Side-chain edits in a minibinder for a gamma-glutamylcyclotransferase family protein

The starting design was a 72-residue minibinder that laid its third and fourth helices against a gamma-glutamylcyclotransferase family protein from Bacillaceae.

Target sequence: MFRNLLRGGDIKVRLVFCYGTLRHGESNHSVIKGAILRETTSWTKGTLYDTRNGYPALIESDEGKVYGEVYEVNEQHLERIDILEGFQEGRNHNLYDRIVRTIESKNGNYEAITYVMREPEDHFIEIEGGDWGLYRNKLS

Starting binder sequence: MFSPRTLRRFRERHPDFRADDTEEVLTARSEGEYFRRLRRVSARYAAEGNDEEFVRFVDALREALREQEEEQ

This is the structural model for those sequences.
């Protein structure tokens, strides 16, 4: 069944790095229901911010560390994530971009889709430690 | 981000979604507004234990955006 959906020899395994509301136990996890968890604990360089709207934002940086999970997703999942993140190809004023970057784990590295914000807004609060799950639990 | 025509069509096709949710999201004037409003809607569905309905809403938004882009 799954193999019959893989047309062509280079069907890309679409991996997504989930550092915020898509993580297991977070408010938007249902958007990727049925996705295959590849890494429970992974990380990438960057700075994590609390947007103060109930979700985090990852800002690209050569320093810092942001923790998350890696999921294997299908095309339907990815389309839903794009809608959730407001991503449209070619937009001139996107606050958020979809990029592919190296995600590290104790089991090796992954090239995974990551949604990033270009720059923080003034009211954002940096999340020390880069872990949305731990941070959000502290807020409750 | 969505035209008034798209909002009307969305309401006609999807009368079962909360009218507040539809209006809030589809009348966003910027990507930032859209992003924040959609997340508020998502959080409410999650708090109500109705995540499947939110996924249906996301799929409907995808359909609406695709149709709007085809009309341009």
């Amino acid at each position: 069944m799954f193999r019959n959906l893989l047309r062509g020899g280079d069907i890309k395994v679409r991996l997504v790095f989930c550092y915020g509301t898509l993580r297991h136990g977070e408010s938007n996890h249902s958007v990727i229901k049925g996705a295959i968890l590849r890494e429970t604990t992974s990380w990438t360089k960057g700075t994590l911010y609390d947007t103060r709207n109930g979700y985090p934002a990852l800002i690209e940086s050569d320093e810092g560390k942001v923790y998350g999970e890696v999921y294997e997703v299908n095309e339907q999942h990815l389309e839903r994530i794009d809608i959730l993140e407001g991503f449209q190809e070619g937009r001139n004023h996107n606050l958020y971009d979809r990029i592919v970057r190296t995600i590290e784990s104790k089991n090796g590295n992954y090239e995974a889709i990551t949604y990033v914000m270009r720059e923080p807004e003034d009211h954002f609060i940096e999340i020390e430690g880069g872990d949305w799950g731990l941070y959000r639990n502290k807020l409750s | 981000m969505f035209s008034p025509r798209t909002l009307r069509r969305f309401r006609e096709r999807h009368p079962d979604f909360r009218a507040d949710d539809t209006e809030e999201v589809l009348t966003a004037r910027s990507e930032g507004e859209y992003f924040r409003r959609l997340r508020r809607v998502s959080a409410r569905y999650a708090a109500e234990g109705n995540d499947e309905e939110f996924v249906r809403f996301v799929d409907a938004l995808r359909e609406a955006l695709r149709e709007q882009e085809e009309e341009q």

The binder's Leu38, Phe54, Val58 and Leu61 covered a hydrophobic patch formed by target Val31, Ile83 and Leu84, and salt bridges reached target Lys33, Glu79, Arg80, Glu85 and Arg91. All structures and effects on binding described here were computed estimates, presumably reasonable but never measured. Each variant was built on and compared with the best design so far, the incumbent.

The first variant was p.Arg39His + p.Val58Leu. Arg39 had touched target Tyr55, hydrogen-bonded to the Leu84 backbone and paired with Glu85, while Val58 lay against target Arg80 and Ile83. Predicted binding improved, and both edits were kept. His39 retained contact with Tyr55 and Leu84 without the polar bonds, and Leu58 reached target Val31 and Leu84. Better hydrophobic packing may have outweighed the lost salt bridge, though neither edit was tested alone.

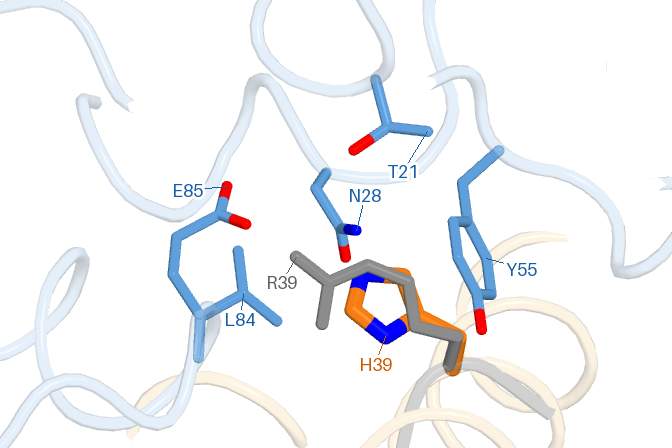
The p.Arg39His edit near Tyr55, Leu84 and Glu85, with the old side chain gray, the new one orange and target residues blue. In every panel, a dashed line is a polar contact in that particular model; only those that persist from model to model count as bonds in the text.

In p.Arg62Ala + p.Leu65Arg, the outgoing arginine had paired with target Glu79, and the leucine had touched Gln88. Incorporating the edits raised predicted affinity, and both were carried forward. Ala62 still met Glu79. Arg65 lay along target Ile83 and Gln88 and hydrogen-bonded to the Phe87 backbone, while binder Glu69 gained a bond to Gln88. These additions plausibly offset the like charge of nearby target Arg91.

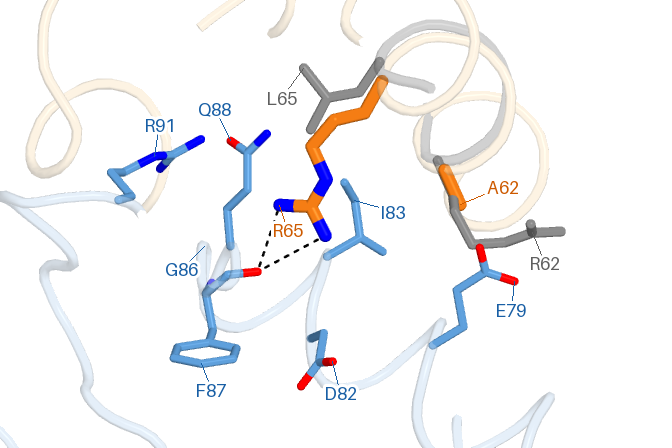
The p.Arg62Ala + p.Leu65Arg edits with target Glu79, Ile83, Phe87, Gln88 and Arg91.

Next, p.Leu38Tyr + p.Leu61Phe replaced leucines resting on target Leu84 and Ile83, respectively. The variant showed a large loss of predicted affinity and was discarded. Both rings settled on Ile83, and binder positions 38 and 58 lost touch with Leu84, suggesting that aromatic bulk fitted the patch poorly.

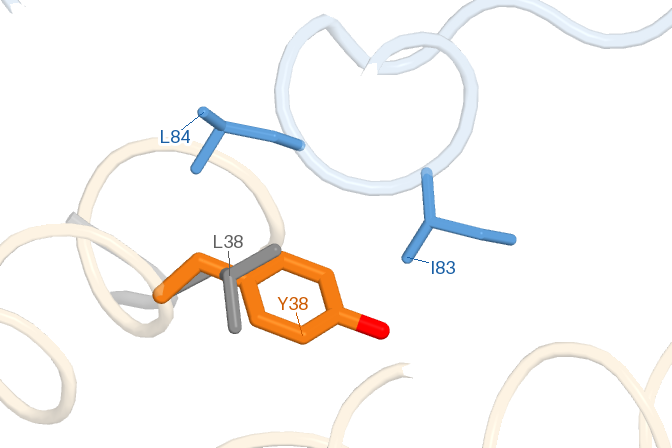
The p.Leu38Tyr edit beside target Ile83 and Leu84.

Before p.Phe35Met + p.Asp59Tyr, Phe35 had contacted target Tyr55, Glu85, Leu95 and Tyr96, and Asp59 had paired with target Arg80. Once the edits were introduced, the modelled interaction weakened greatly, so the incumbent stood. Met35 missed Leu95, and binder Leu58 left target Leu84. Tyr59 touched target Gln76 and hydrogen-bonded to Arg80, but a neutral phenol was perhaps a poor substitute for a carboxylate.

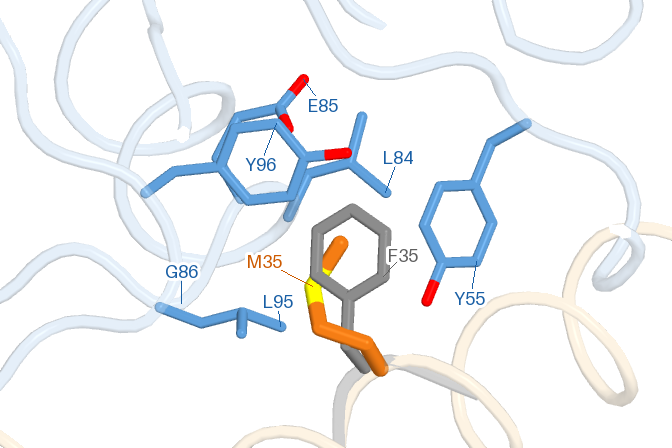
The p.Phe35Met edit among target Tyr55, Glu85, Leu95 and Tyr96.

The variant p.Asp59Ile + p.Arg66Asn changed the salt-bridge partners of target Arg80 and Glu79. These edits in the fourth helix strongly disfavored predicted binding and were dropped. Ile59 found no lasting contact, and Asn66 only grazed target Gln88 and Arg91. Binder Glu31 and Tyr34 also lost contacts, so the charge pairs may have helped seat the neighboring helix too.

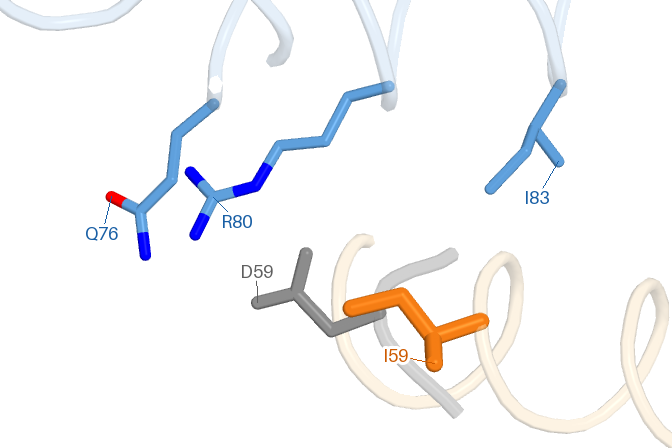
The p.Asp59Ile edit with target Gln76, Arg80 and Ile83.

The single edit p.Phe35Val removed the ring lying against target Tyr55, Glu85, Leu95 and Tyr96. Its computed consequence for complex formation was a gain, and the variant became the incumbent. Val35 touched only Tyr55 and Leu95. Reduced contact did not itself explain the gain, though a compact side chain may have let the helix sit more comfortably.

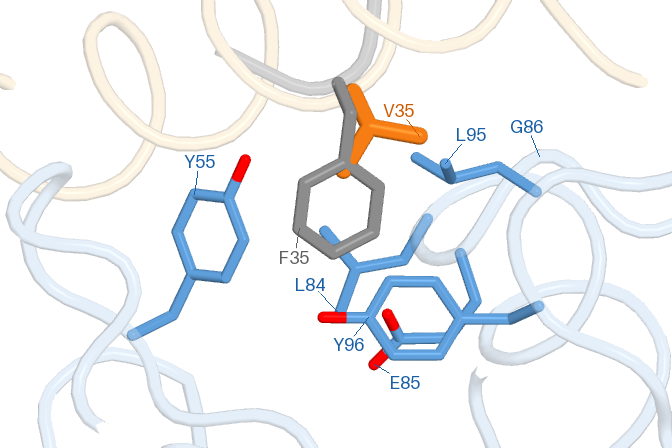
The p.Phe35Val edit among target Tyr55, Glu85, Leu95 and Tyr96.

In p.Glu31Val, the original glutamate had paired with target Arg91, touched Asn94 and hydrogen-bonded to the Leu95 backbone. Predicted binding was essentially preserved, and the incumbent stayed. The valine rested against target Gly86, Arg91 and Leu95, perhaps making up in packing what it lost in polar bonds.

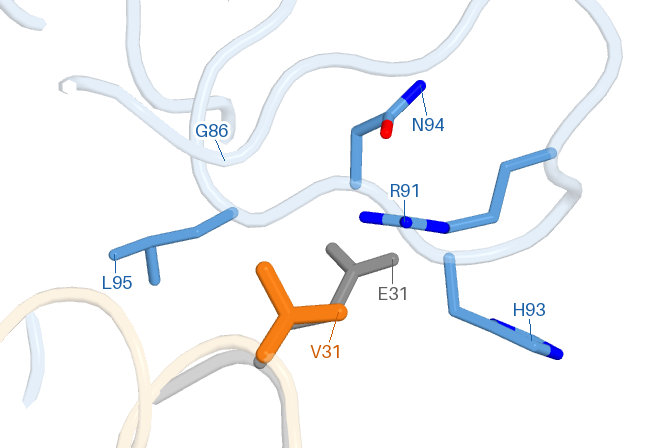
The p.Glu31Val edit near target Gly86, Arg91, Asn94 and Leu95.

The edit p.Pro4Glu replaced a first-helix proline with no persistent target contact. Incorporating it left predicted affinity about the same, and it was not kept. The glutamate likewise found no partner, presumably lying too far from the target.

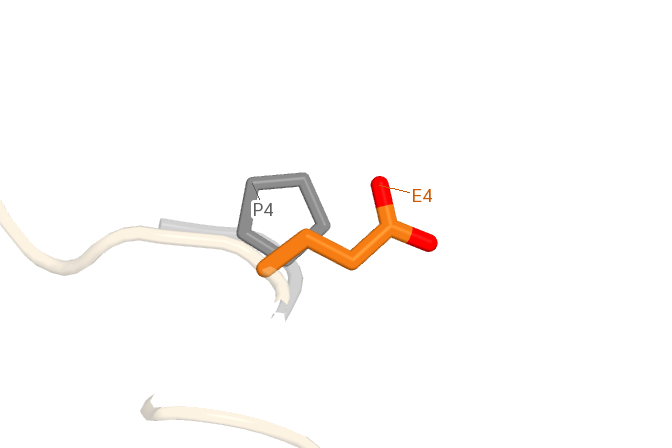
The p.Pro4Glu edit, with no target residue near enough to draw.

With p.Gly32Ser, a side chain was added where glycine had just brushed target Leu95. The variant came out level in predicted affinity and was set aside. Ser32 skimmed target Tyr55, Leu95 and Glu121, probably too lightly to matter.

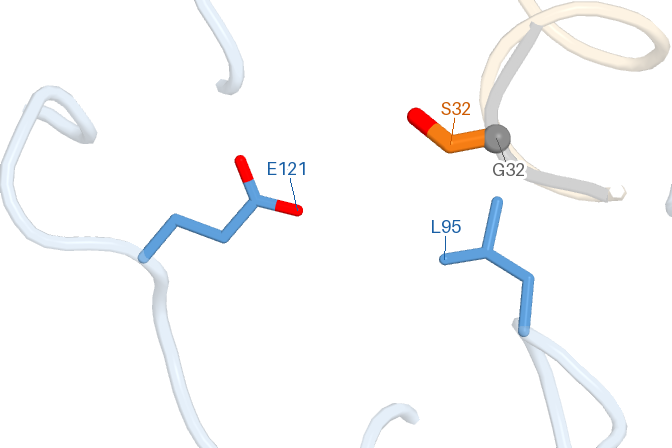
The p.Gly32Ser edit beside target Leu95 and Glu121.

The edit p.Arg36Lys exchanged a residue that leaned on target Asn53. Once it was introduced, the modelled interaction persisted much as before, and the incumbent kept its arginine. Lysine made the same contact, suggesting that either long, basic side chain could serve.

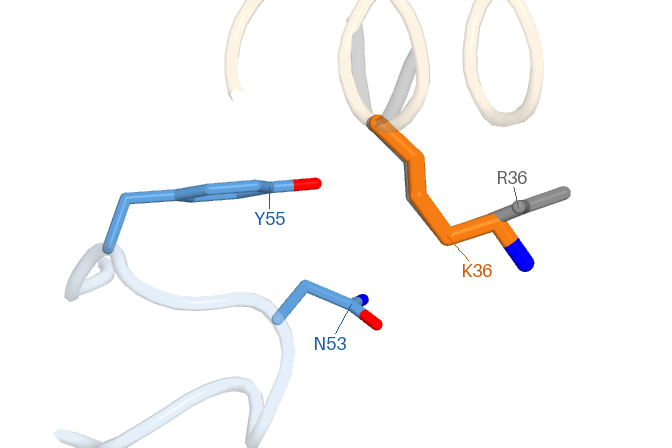
The p.Arg36Lys edit with target Asn53 and Tyr55.

The variant p.Glu31Leu + p.Ser42Gly replaced the glutamate bonded to target Arg91 and Leu95 and a serine hydrogen-bonded to target Asn28. These third-helix edits had a roughly neutral influence on predicted binding and were not adopted. Leu31 lay against target Arg91 and Asn94, while Gly42 scarcely reached Ser27 and Asn28. New packing of binder Val35 on target Glu85, and of binder Leu38 on target Ile83, may have compensated for the missing bonds.

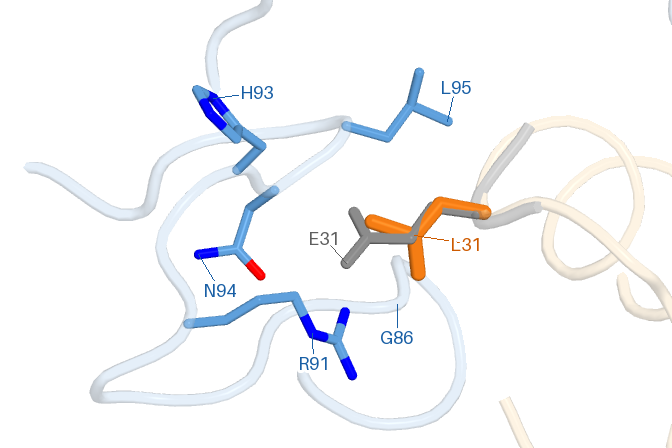
The p.Glu31Leu edit near target Arg91, Asn94 and Leu95.

Before p.Ser42Asn + p.Arg65Tyr, Ser42 had bonded to target Asn28, and Arg65 had engaged target Ile83, Gln88 and the Phe87 backbone. The computed consequence for complex formation was a loss, leaving the incumbent in place. Asn42 bonded to both Asn28 and the target's Ser27 backbone, but Tyr65 held only Gln88, and binder Ala46 and Glu69 lost contacts. The losses around position 65 may have outweighed the added bonds, although the edits were not separated.

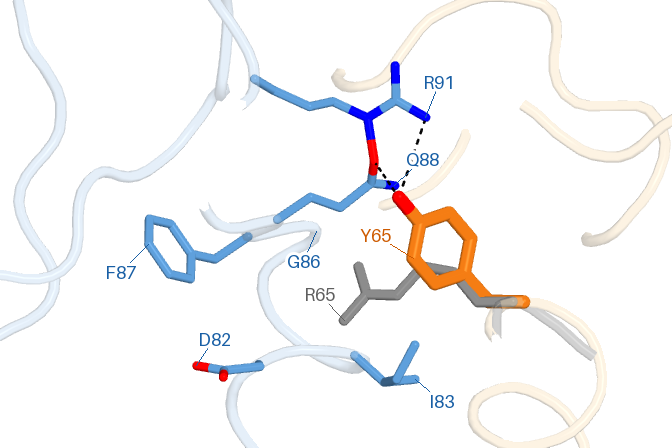
The p.Arg65Tyr edit with target Ile83, Phe87, Gln88 and Arg91.

In p.Leu38Ile + p.Leu58Trp, the outgoing leucines had touched target Leu84 and Val31, respectively. Predicted binding was severely impaired, and neither edit was retained. Ile38 met target Ile83 and Leu84, and Trp58 spread across the hydrophobic patch and bonded to the target's Arg80 backbone. However, binder Phe54 lost Leu84, and binder Glu52 lost its salt bridge to target Lys33. The large indole may have made its contacts at its neighbors' expense.

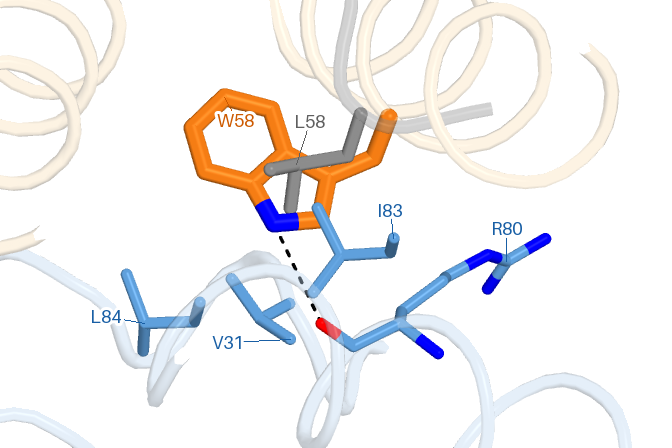
The p.Leu58Trp edit among target Val31, Arg80, Ile83 and Leu84.

The edit p.Glu52Asp shortened the acid paired with target Lys33. Incorporating it did not appreciably alter predicted affinity, so Glu52 remained. Aspartate formed the same salt bridge, presumably because the flexible lysine could accommodate either length.

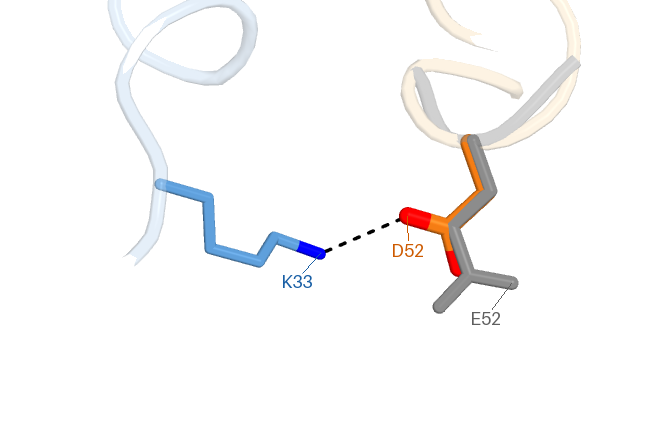
The p.Glu52Asp edit opposite target Lys33.

The variant p.Tyr34Phe + p.Val35Phe removed a hydroxyl and restored the starting ring at position 35. Tyr34 had hydrogen-bonded to the target's Ile83 backbone and touched Gly86, while Val35 met target Tyr55 and Leu95. With both edits in place the modelled interaction weakened, and they were rejected. Phe34 touched Ile83 without the bond, and Phe35 regained target Glu85 and Tyr96, but binder Arg36, Ala46 and Phe54 lost contacts. The result agreed with the earlier preference for valine, leaving the hydroxyl's own contribution uncertain.

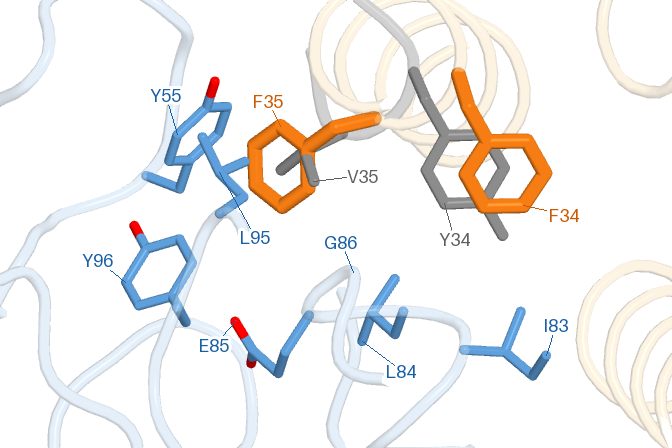
The p.Tyr34Phe + p.Val35Phe edits with target Tyr55, Ile83, Gly86, Leu95 and Tyr96.

The edit p.Leu61Ile moved the branch point of a side chain resting on target Ile83. Its influence on predicted binding was about neutral, and Leu61 stayed. Isoleucine kept the contact, probably because it offered a similar aliphatic surface.

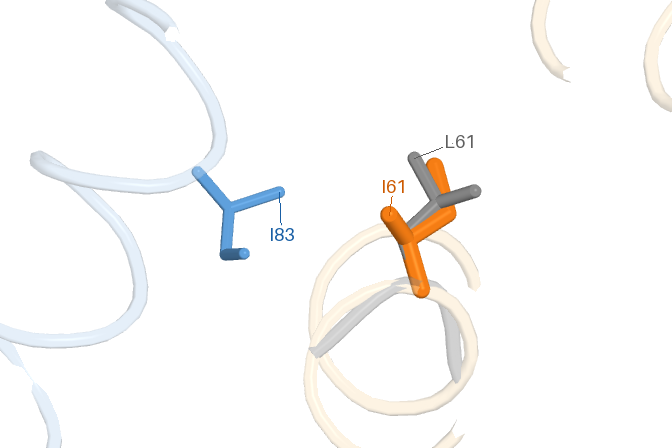
The p.Leu61Ile edit against target Ile83.

The best design overall carried p.Phe35Val + p.Arg39His + p.Val58Leu + p.Arg62Ala + p.Leu65Arg. Its predicted binding was far better than that of the starting design, and its interface was modelled with confidence.

Final binder sequence: MFSPRTLRRFRERHPDFRADDTEEVLTARSEGEYVRRLHRVSARYAAEGNDEEFVRFLDALAEARREQEEEQ

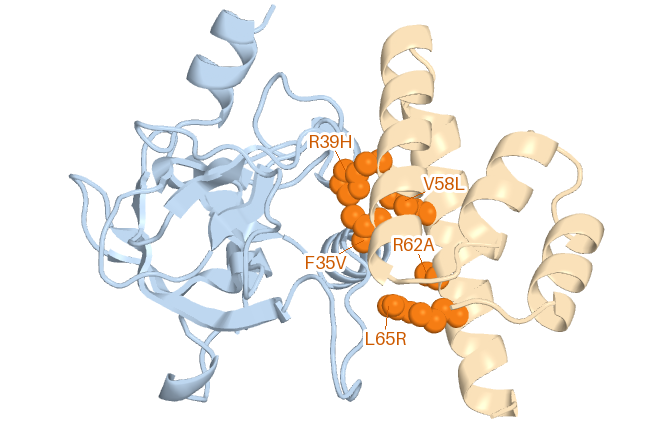
The whole final complex, with the target pale blue, the binder pale orange and the side chains that differ from the start as orange spheres.

Taken together, the predictions favored a binder that covered target Val31, Ile83 and Leu84 with medium-sized aliphatic side chains at positions 38, 58 and 61, alongside its own Phe54. Toward target Tyr55 and Leu95, they preferred compact valine to phenylalanine at position 35, the only gain traced to a single edit. Binder His39 with Leu58, and Ala62 with an Arg65 long enough to reach the target's Phe87 backbone, were favored as pairs. Around this center, the preferred design kept Asp59, Arg66 and an acid at position 52 opposite target Arg80, Glu79 and Lys33, with Tyr34 bonded to the target backbone.

Binder positions 4, 31, 32 and 36 tolerated the replacements tried. The predictions argued against added aromatic bulk at positions 38, 58 and 61, and against giving up the charged residues at 59, 65 and 66, though each of these cautions rested on paired edits.